# Nanobody mutations against Immunity protein 53

The target was Immunity protein 53 from Hyphomicrobiales, possibly a single domain of it.

Target sequence: MDLRWSINLLEDGAVVTQDGEYLGTWGIDESDAIYEFTPDGAADPLLCSGFVKFLCDHIKQWHSQQQSGGA

Starting nanobody, numbered sequentially rather than by an antibody scheme: QVQLVESGGGLVQAGGSLRLACIASGRTISNFNVAWFRQAPGKEREFVAAIARNAGGTYYGESVKGRFTISRDNAKNTVYLQMNRLKPEDTAVYFCAADDDFVMYVGDSDGFEFWGQGTQVTVSS

This is the structural model for those sequences.
Amino acid sequence: MDLRWSINLLEDGAVVTQDGEYLGTWGIDESDAIYEFTPDGAADPLLCSGFVKFLCDHIKQWHSQQQSGGA
Amino acid sequence: QVQLVESGGGLVQAGGSLRLACIASGRTISNFNVAWFRQAPGKEREFVAAIARNAGGTYYGESVKGRFTISRDNAKNTVYLQMNRLKPEDTAVYFCAADDDFVMYVGDSDGFEFWGQGTQVTVSS
């Protein structure tokens, strides 16, 4: 497994961090125009975008907020 | 800079229908992710429905799936929420929200920058 970036979208639909932490799934909506991210354990997508780069940036931001949410 | 004004709220009997409109001015609504949220007294704000910018996927809260439909009419610069088979539990102030990020936060009110003032929907039993 080559985990090249902070957020990696794997061929099997997995979303993993560079350290191998599983965050959830990704997919493409019915129109084949919108990429979607669904956190592990969620019933519905949290984030969507027509741009994979921006989607991954927001997944990273979301994950960072989850880890620092002690405030 | 976009301004949003909601309309179409009111009093309706259970089982009835209402159509809410979110009318945008200043900028073209198709360039925004748009969502409806609702808040009943003493409760947290709840996600209702969203439509992504441009080509637009649509997303719904679990409590309204199959009953509510979000749509966009670019010619009128308006996003609609068609609410069918209304229940007393749907009673709330309904807010339209918009954001121009290329990534839409589905169901998270913190992801939306621009907000309307809200319109009251009251469903009587």

All structures and binding effects described here were computed, and none was tested experimentally.

## Round 1: p.Asp101Phe

The starting nanobody was the first reference, the design against which mutations were compared. It could not be placed reliably on the target, so its CDR3 residue Asp101 had no assignable partners. With phenylalanine there, it was predicted to bind worse. The placement stayed uncertain, leaving no contacts to explain the drop.

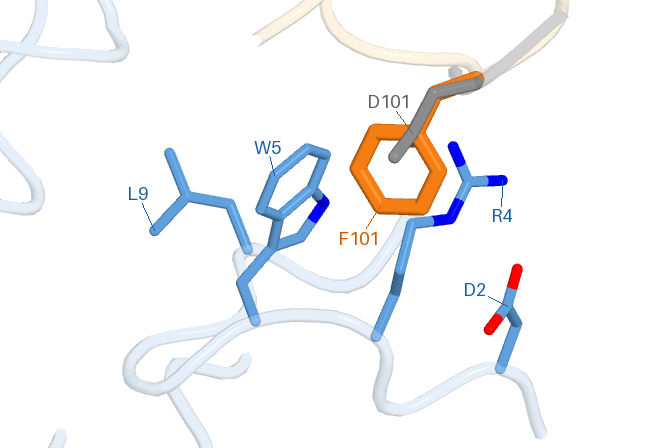
The p.Asp101Phe site, with the earlier binder overlaid on the new pose, shows the old side chain in gray, the new in orange, and target Asp2, Arg4, Trp5 and Leu9 in blue. Each close-up shows one of several predicted models, with close polar atoms joined by dashes; a bond that most other predictions lack is treated as absent in the text.

## Round 2: p.Val103Gln

Binder Val103, also in CDR3 and without known partners, became the longer, polar glutamine. Computed binding went down. This variant also lacked a dependable binding mode, so the cause was unclear.

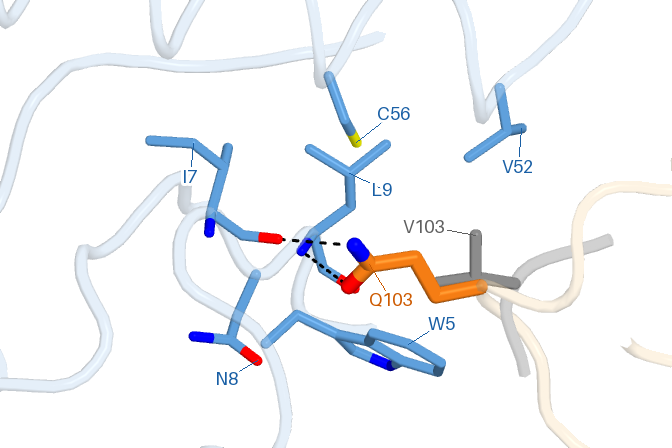
The p.Val103Gln site is shown with target Trp5, Ile7, Asn8, Leu9, Val52 and Cys56, the earlier binder overlaid on the new pose.

## Round 3: p.Tyr59Asn

In the binder's CDR2, Tyr59, whose contacts were likewise unknown, gave way to a small amide. The calculation disfavored the change. No trustworthy complex emerged to show whether the ring had been making a useful contact.

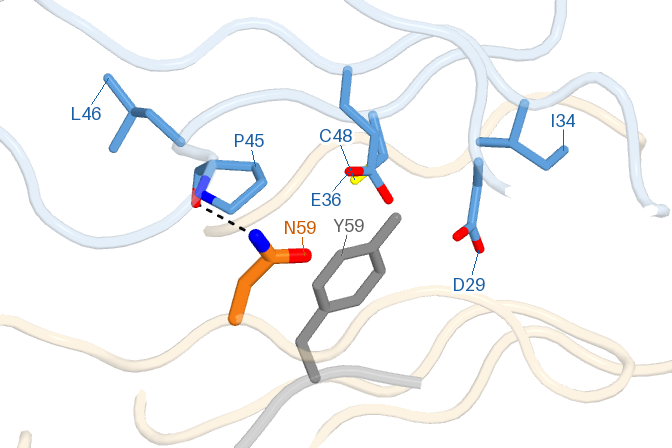
The p.Tyr59Asn site appears with target Asp29, Ile34, Glu36, Pro45, Leu46 and Cys48.

## Round 4: p.Phe102Ile

This mutation kept CDR3 position 102 hydrophobic but traded a ring with no established partners for a branched chain. Predicted binding was weaker, and the docking was again too uncertain to interpret.

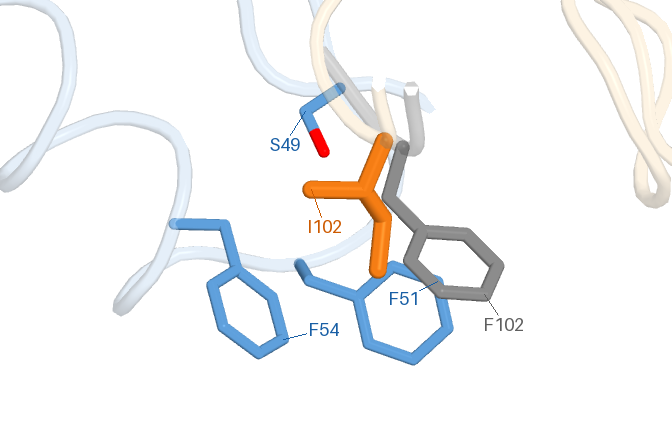
Target Ser49, Phe51 and Phe54 are drawn around p.Phe102Ile.

## Round 5: p.Val103Tyr

Binder Val103, still without defined contacts, was replaced by the much larger tyrosine. The variant scored below the reference in the calculation. Its position on the target remained unresolved, and the starting sequence was retained.

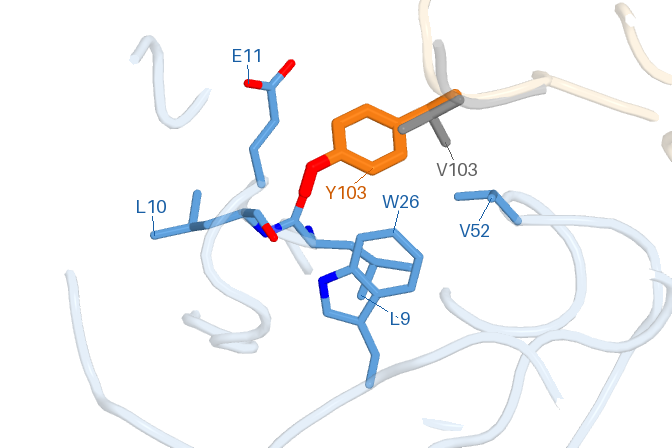
The p.Val103Tyr site is shown with target Leu9, Leu10, Glu11, Trp26 and Val52, the earlier binder overlaid on the new pose.

## Round 6: p.Gly57Arg

Gly57 in the binder's CDR2 had neither a side chain nor any assignable contact. With arginine in its place, the nanobody was predicted to bind far better, and this variant became the reference.

The model now showed a credible interface, where Arg57 lay against target Ile34 and formed a salt bridge with target Glu36. Arginine offers a hydrocarbon stem for nonpolar contact and a positive tip for pairing with a carboxylate. Together these probably anchored CDR2.

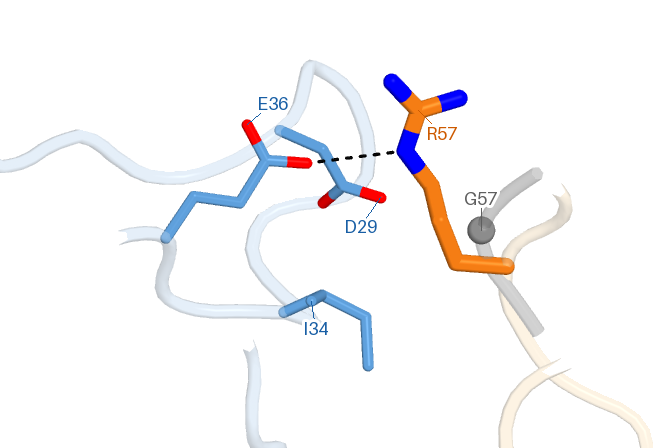
The p.Gly57Arg site appears with target Asp29, Ile34 and Glu36.

## Round 7: p.Val103His

In the new reference, binder Val103 nestled among target Leu47, Ser49, Phe54 and His58, between a strand and a helix. Substituting histidine sent computed binding sharply down.

The variant no longer had a reliable placement. A larger, polar ring plausibly fitted poorly in a partly hydrophobic site that accommodated valine. The glutamine and tyrosine results agreed with that reading, although their uncertain structures made them weaker evidence.

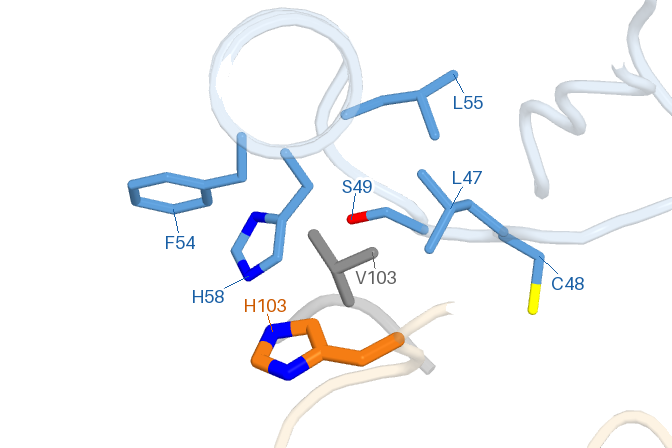
The p.Val103His variant is overlaid on the reference pose beside target Leu47, Cys48, Ser49, Phe54, Leu55 and His58.

## Round 8: p.Tyr105Arg

The binder's CDR3 residue Tyr105 rested on target Leu46 and Leu47. Its replacement by arginine was strongly favored by the calculation and was carried forward alongside Arg57.

Arg105 itself touched only Leu47, and the new interactions arose elsewhere. Binder Tyr59 met target Pro45, while framework Lys65 formed a salt bridge with target Asp44. The local contacts did not explain the gain, but removing the bulky ring may have let the whole nanobody settle more favorably.

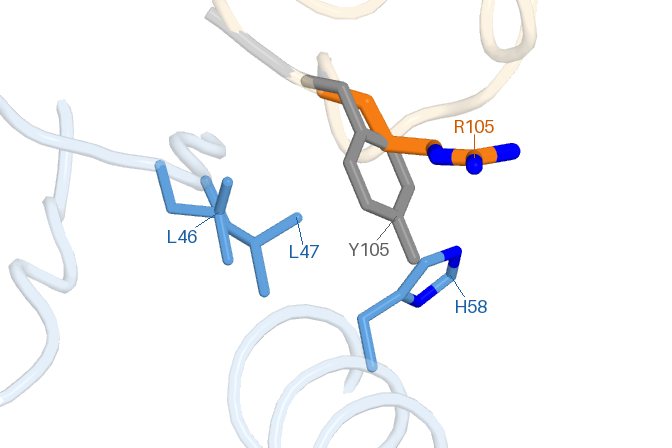
Target Leu46, Leu47 and His58 are drawn around p.Tyr105Arg.

## Round 9: p.Asp101Tyr

Binder Asp101, which now hydrogen-bonded to His58 on the target helix, was changed to tyrosine. Predicted binding was much weaker.

No dependable complex remained. A short carboxylate is a good hydrogen-bond partner for histidine, whereas tyrosine holds its hydroxyl much farther from the backbone. Lost pairing or added bulk could account for the result, and either would fit the earlier drop with phenylalanine.

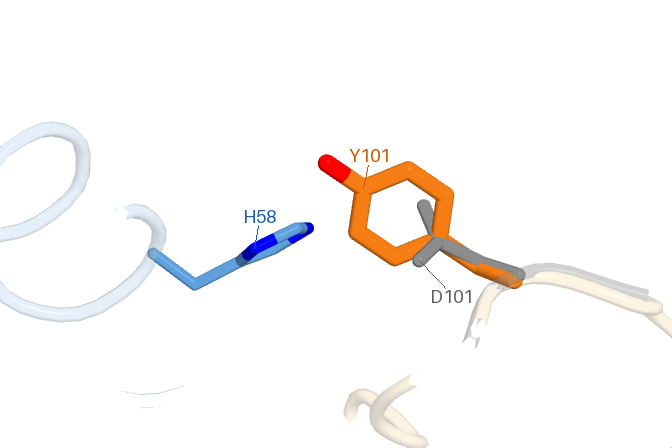
The p.Asp101Tyr variant is overlaid on the reference pose beside target His58.

## Round 10: p.Tyr59Trp

Binder Tyr59 hydrogen-bonded to target Glu36 and pressed against Glu36, Pro45 and Cys48. The tryptophan variant scored far below the reference in the calculation.

Trp59 kept Pro45 and Cys48 and reached target Ile34, but it lost both the packing and the hydrogen bond with Glu36. Extra aromatic surface apparently could not replace a well-positioned hydroxyl.

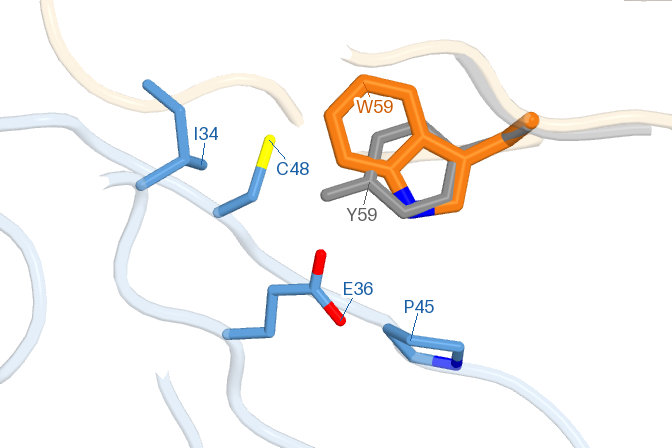
The p.Tyr59Trp site appears with target Ile34, Glu36, Pro45 and Cys48.

## Round 11: p.Arg57Asp

In the current reference, binder Arg57 contacted target Asp29, Asp32 and Ile34. It formed salt bridges with Asp29 and Glu36, plus a backbone hydrogen bond with Asp32. Reversing its charge with aspartate was heavily disfavored by the calculation.

The model could no longer position the binder with confidence. Aspartate could not form those salt bridges and would likely be repelled by this acidic patch, supporting the idea that arginine's charge had contributed to its benefit.

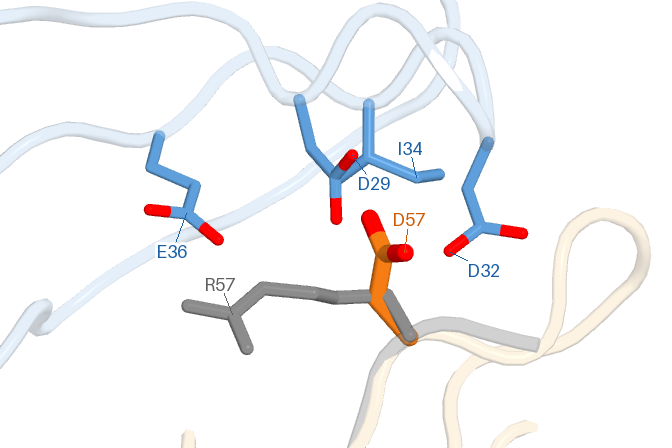
The p.Arg57Asp variant is overlaid on the reference pose beside target Asp29, Asp32, Ile34 and Glu36.

## Round 12: p.Tyr59Asn

The mutation from round 3 was repeated in the current reference, where binder Tyr59 had defined contacts with target Glu36, Pro45 and Cys48. The variant was predicted to bind far worse.

Its placement became unreliable. Asparagine can donate hydrogen bonds, but it was probably too short to reach Glu36 while also covering the proline and cysteine.

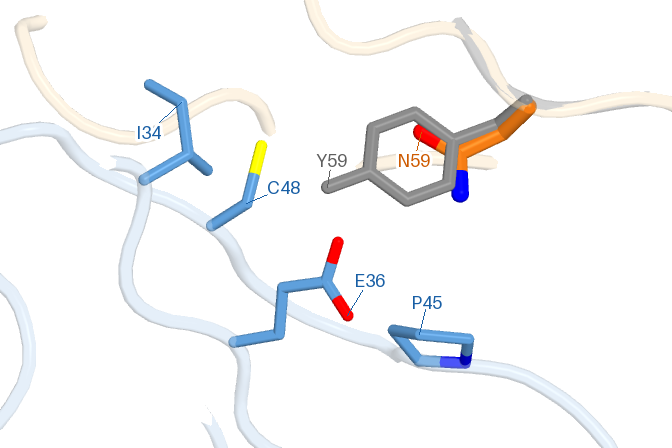
The p.Tyr59Asn variant is overlaid on the reference pose beside target Ile34, Glu36, Pro45 and Cys48.

## Round 13: p.Phe102Trp

Binder Phe102 sat against target Phe51 and Phe54 and made a backbone hydrogen bond with target Ser49. Enlarging the ring to tryptophan lowered computed binding.

Trp102 retained all these interactions, so the contacts alone did not explain the loss. Phenylalanine may simply have matched the shape of the two target rings more closely.

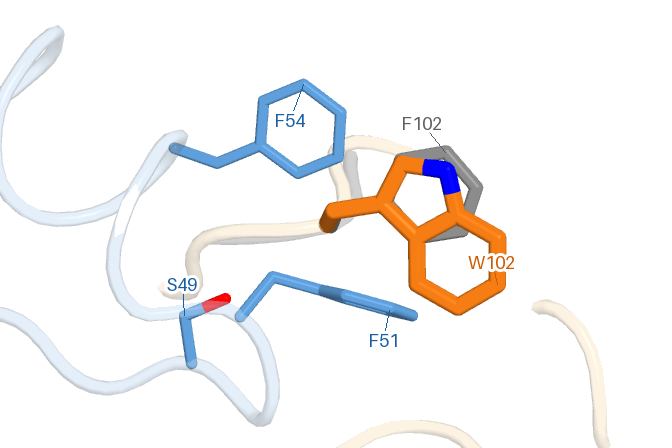
Target Ser49, Phe51 and Phe54 are drawn around p.Phe102Trp.

## Round 14: p.Tyr59Leu

Leucine offered a purely hydrophobic alternative to binder Tyr59, which spanned target Glu36, Pro45 and Cys48. Predicted binding was far weaker.

Leu59 only grazed Cys48, and binder Val106 lost its own contact with that cysteine. Taken together, the tryptophan, asparagine and leucine results suggested that this site needed both tyrosine's flat ring and its hydroxyl at the proper distance from Glu36.

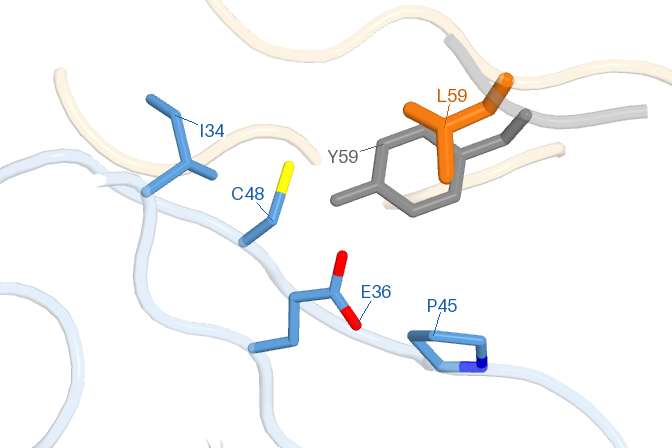
The p.Tyr59Leu site appears with target Ile34, Glu36, Pro45 and Cys48.

## Round 15: p.Val106Ile

The binder's CDR3 residue Val106 touched target Leu46 and Cys48, and its backbone hydrogen-bonded to that of Leu46. With isoleucine, computed binding went up, and the variant became the reference.

Ile106 preserved those interactions and added contacts with target Pro45 and Leu47. Like valine, isoleucine is β-branched and suits an extended backbone. Its extra carbon probably covered more of the target strand without disturbing the backbone pairing.

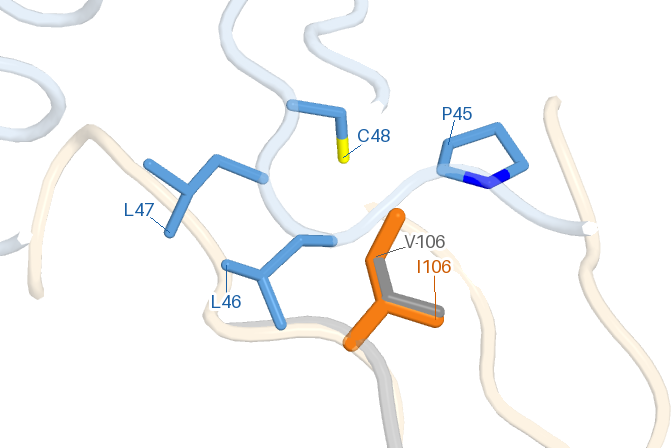
Target Pro45, Leu46, Leu47 and Cys48 are drawn around p.Val106Ile.

## Round 16: p.Arg105Leu

Binder Arg105, whose only partner was target Leu47, became leucine. Predicted binding was about the same, and arginine was retained.

Leu105 touched both Leu46 and Leu47, as tyrosine once had. Because an uncharged residue served about equally well, the gain in round 8 probably owed more to removing tyrosine than to adding a positive charge.

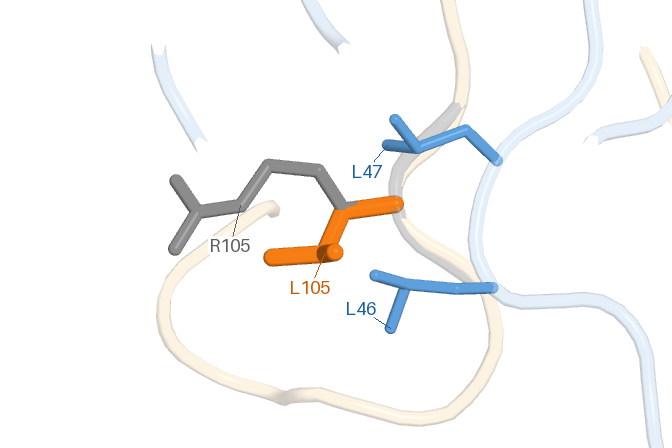
The p.Arg105Leu site appears with target Leu46 and Leu47.

## Round 17: p.Phe102Asp

Aspartate replaced binder Phe102, the residue that lay against target Phe51 and Phe54 and hydrogen-bonded to Ser49. The calculation disfavored this mutation, leaving the reference unchanged.

Asp102 kept the same partners and the backbone hydrogen bond, but neighboring binder Val103 lost contact with target Leu55. A small, charged group was probably a poor match for two nonpolar rings. With tryptophan and isoleucine also disfavored, both shape and hydrophobicity seemed to matter here.

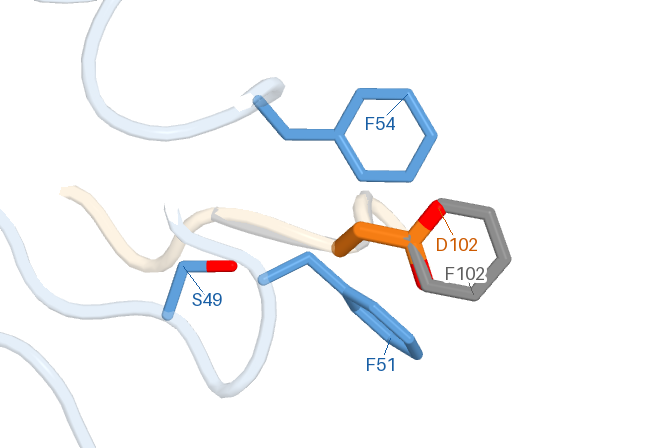
Target Ser49, Phe51 and Phe54 are drawn around p.Phe102Asp.

## The resulting design

The best design overall was p.Gly57Arg+p.Tyr105Arg+p.Val106Ile. It was predicted to bind far better than the starting nanobody, and its interface was modeled with confidence.

Final sequence: QVQLVESGGGLVQAGGSLRLACIASGRTISNFNVAWFRQAPGKEREFVAAIARNAGRTYYGESVKGRFTISRDNAKNTVYLQMNRLKPEDTAVYFCAADDDFVMRIGDSDGFEFWGQGTQVTVSS

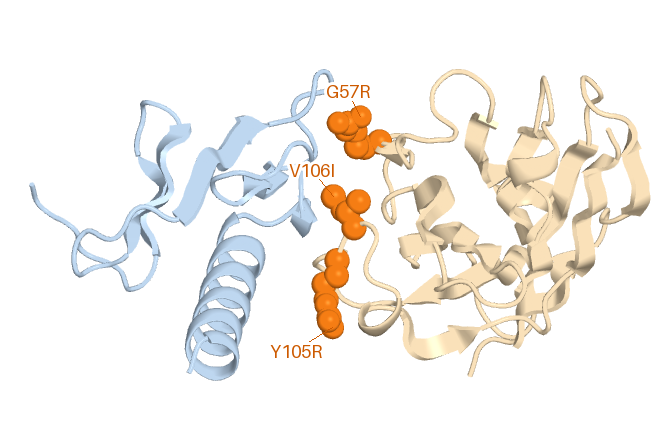
The whole final complex shows the target in pale blue, the binder in pale orange, and the side chains that differ from the start as orange spheres.

## What the predictions favored for this target

At the target's acidic patch, the predictions favored a long, positive side chain at binder position 57. In the final model, Arg57 paired with target Glu36 and touched Asp29 and Ile34, the latter also contacted by binder Ala55. Position 59 called for tyrosine, which hydrogen-bonded to Glu36 while covering Pro45 and Cys48.

Along the target strand, binder Met104 and Ile106 paired backbone to backbone with Cys48 and Leu46, respectively, and isoleucine was favored over valine at 106. Toward the target helix, the preferred binder residues were a compact, hydrophobic Val103 among Leu47, Ser49, Phe54, Leu55 and His58, an aromatic Phe102 against Phe51 and Phe54, and a short, acidic Asp101 bonded to His58. Position 105 accepted either arginine or leucine.

In the binder framework, Lys65 formed a salt bridge with target Asp44, while Glu62 placed a like charge near that same residue. Neither was mutated, so their contributions remained unknown.

The predictions argued against a negative charge at binder position 57, aromatic rings at 101, larger or more polar residues at 103, and tyrosine at 105. They also disfavored every replacement tried for Tyr59 and Phe102, even those that kept the aromatic character.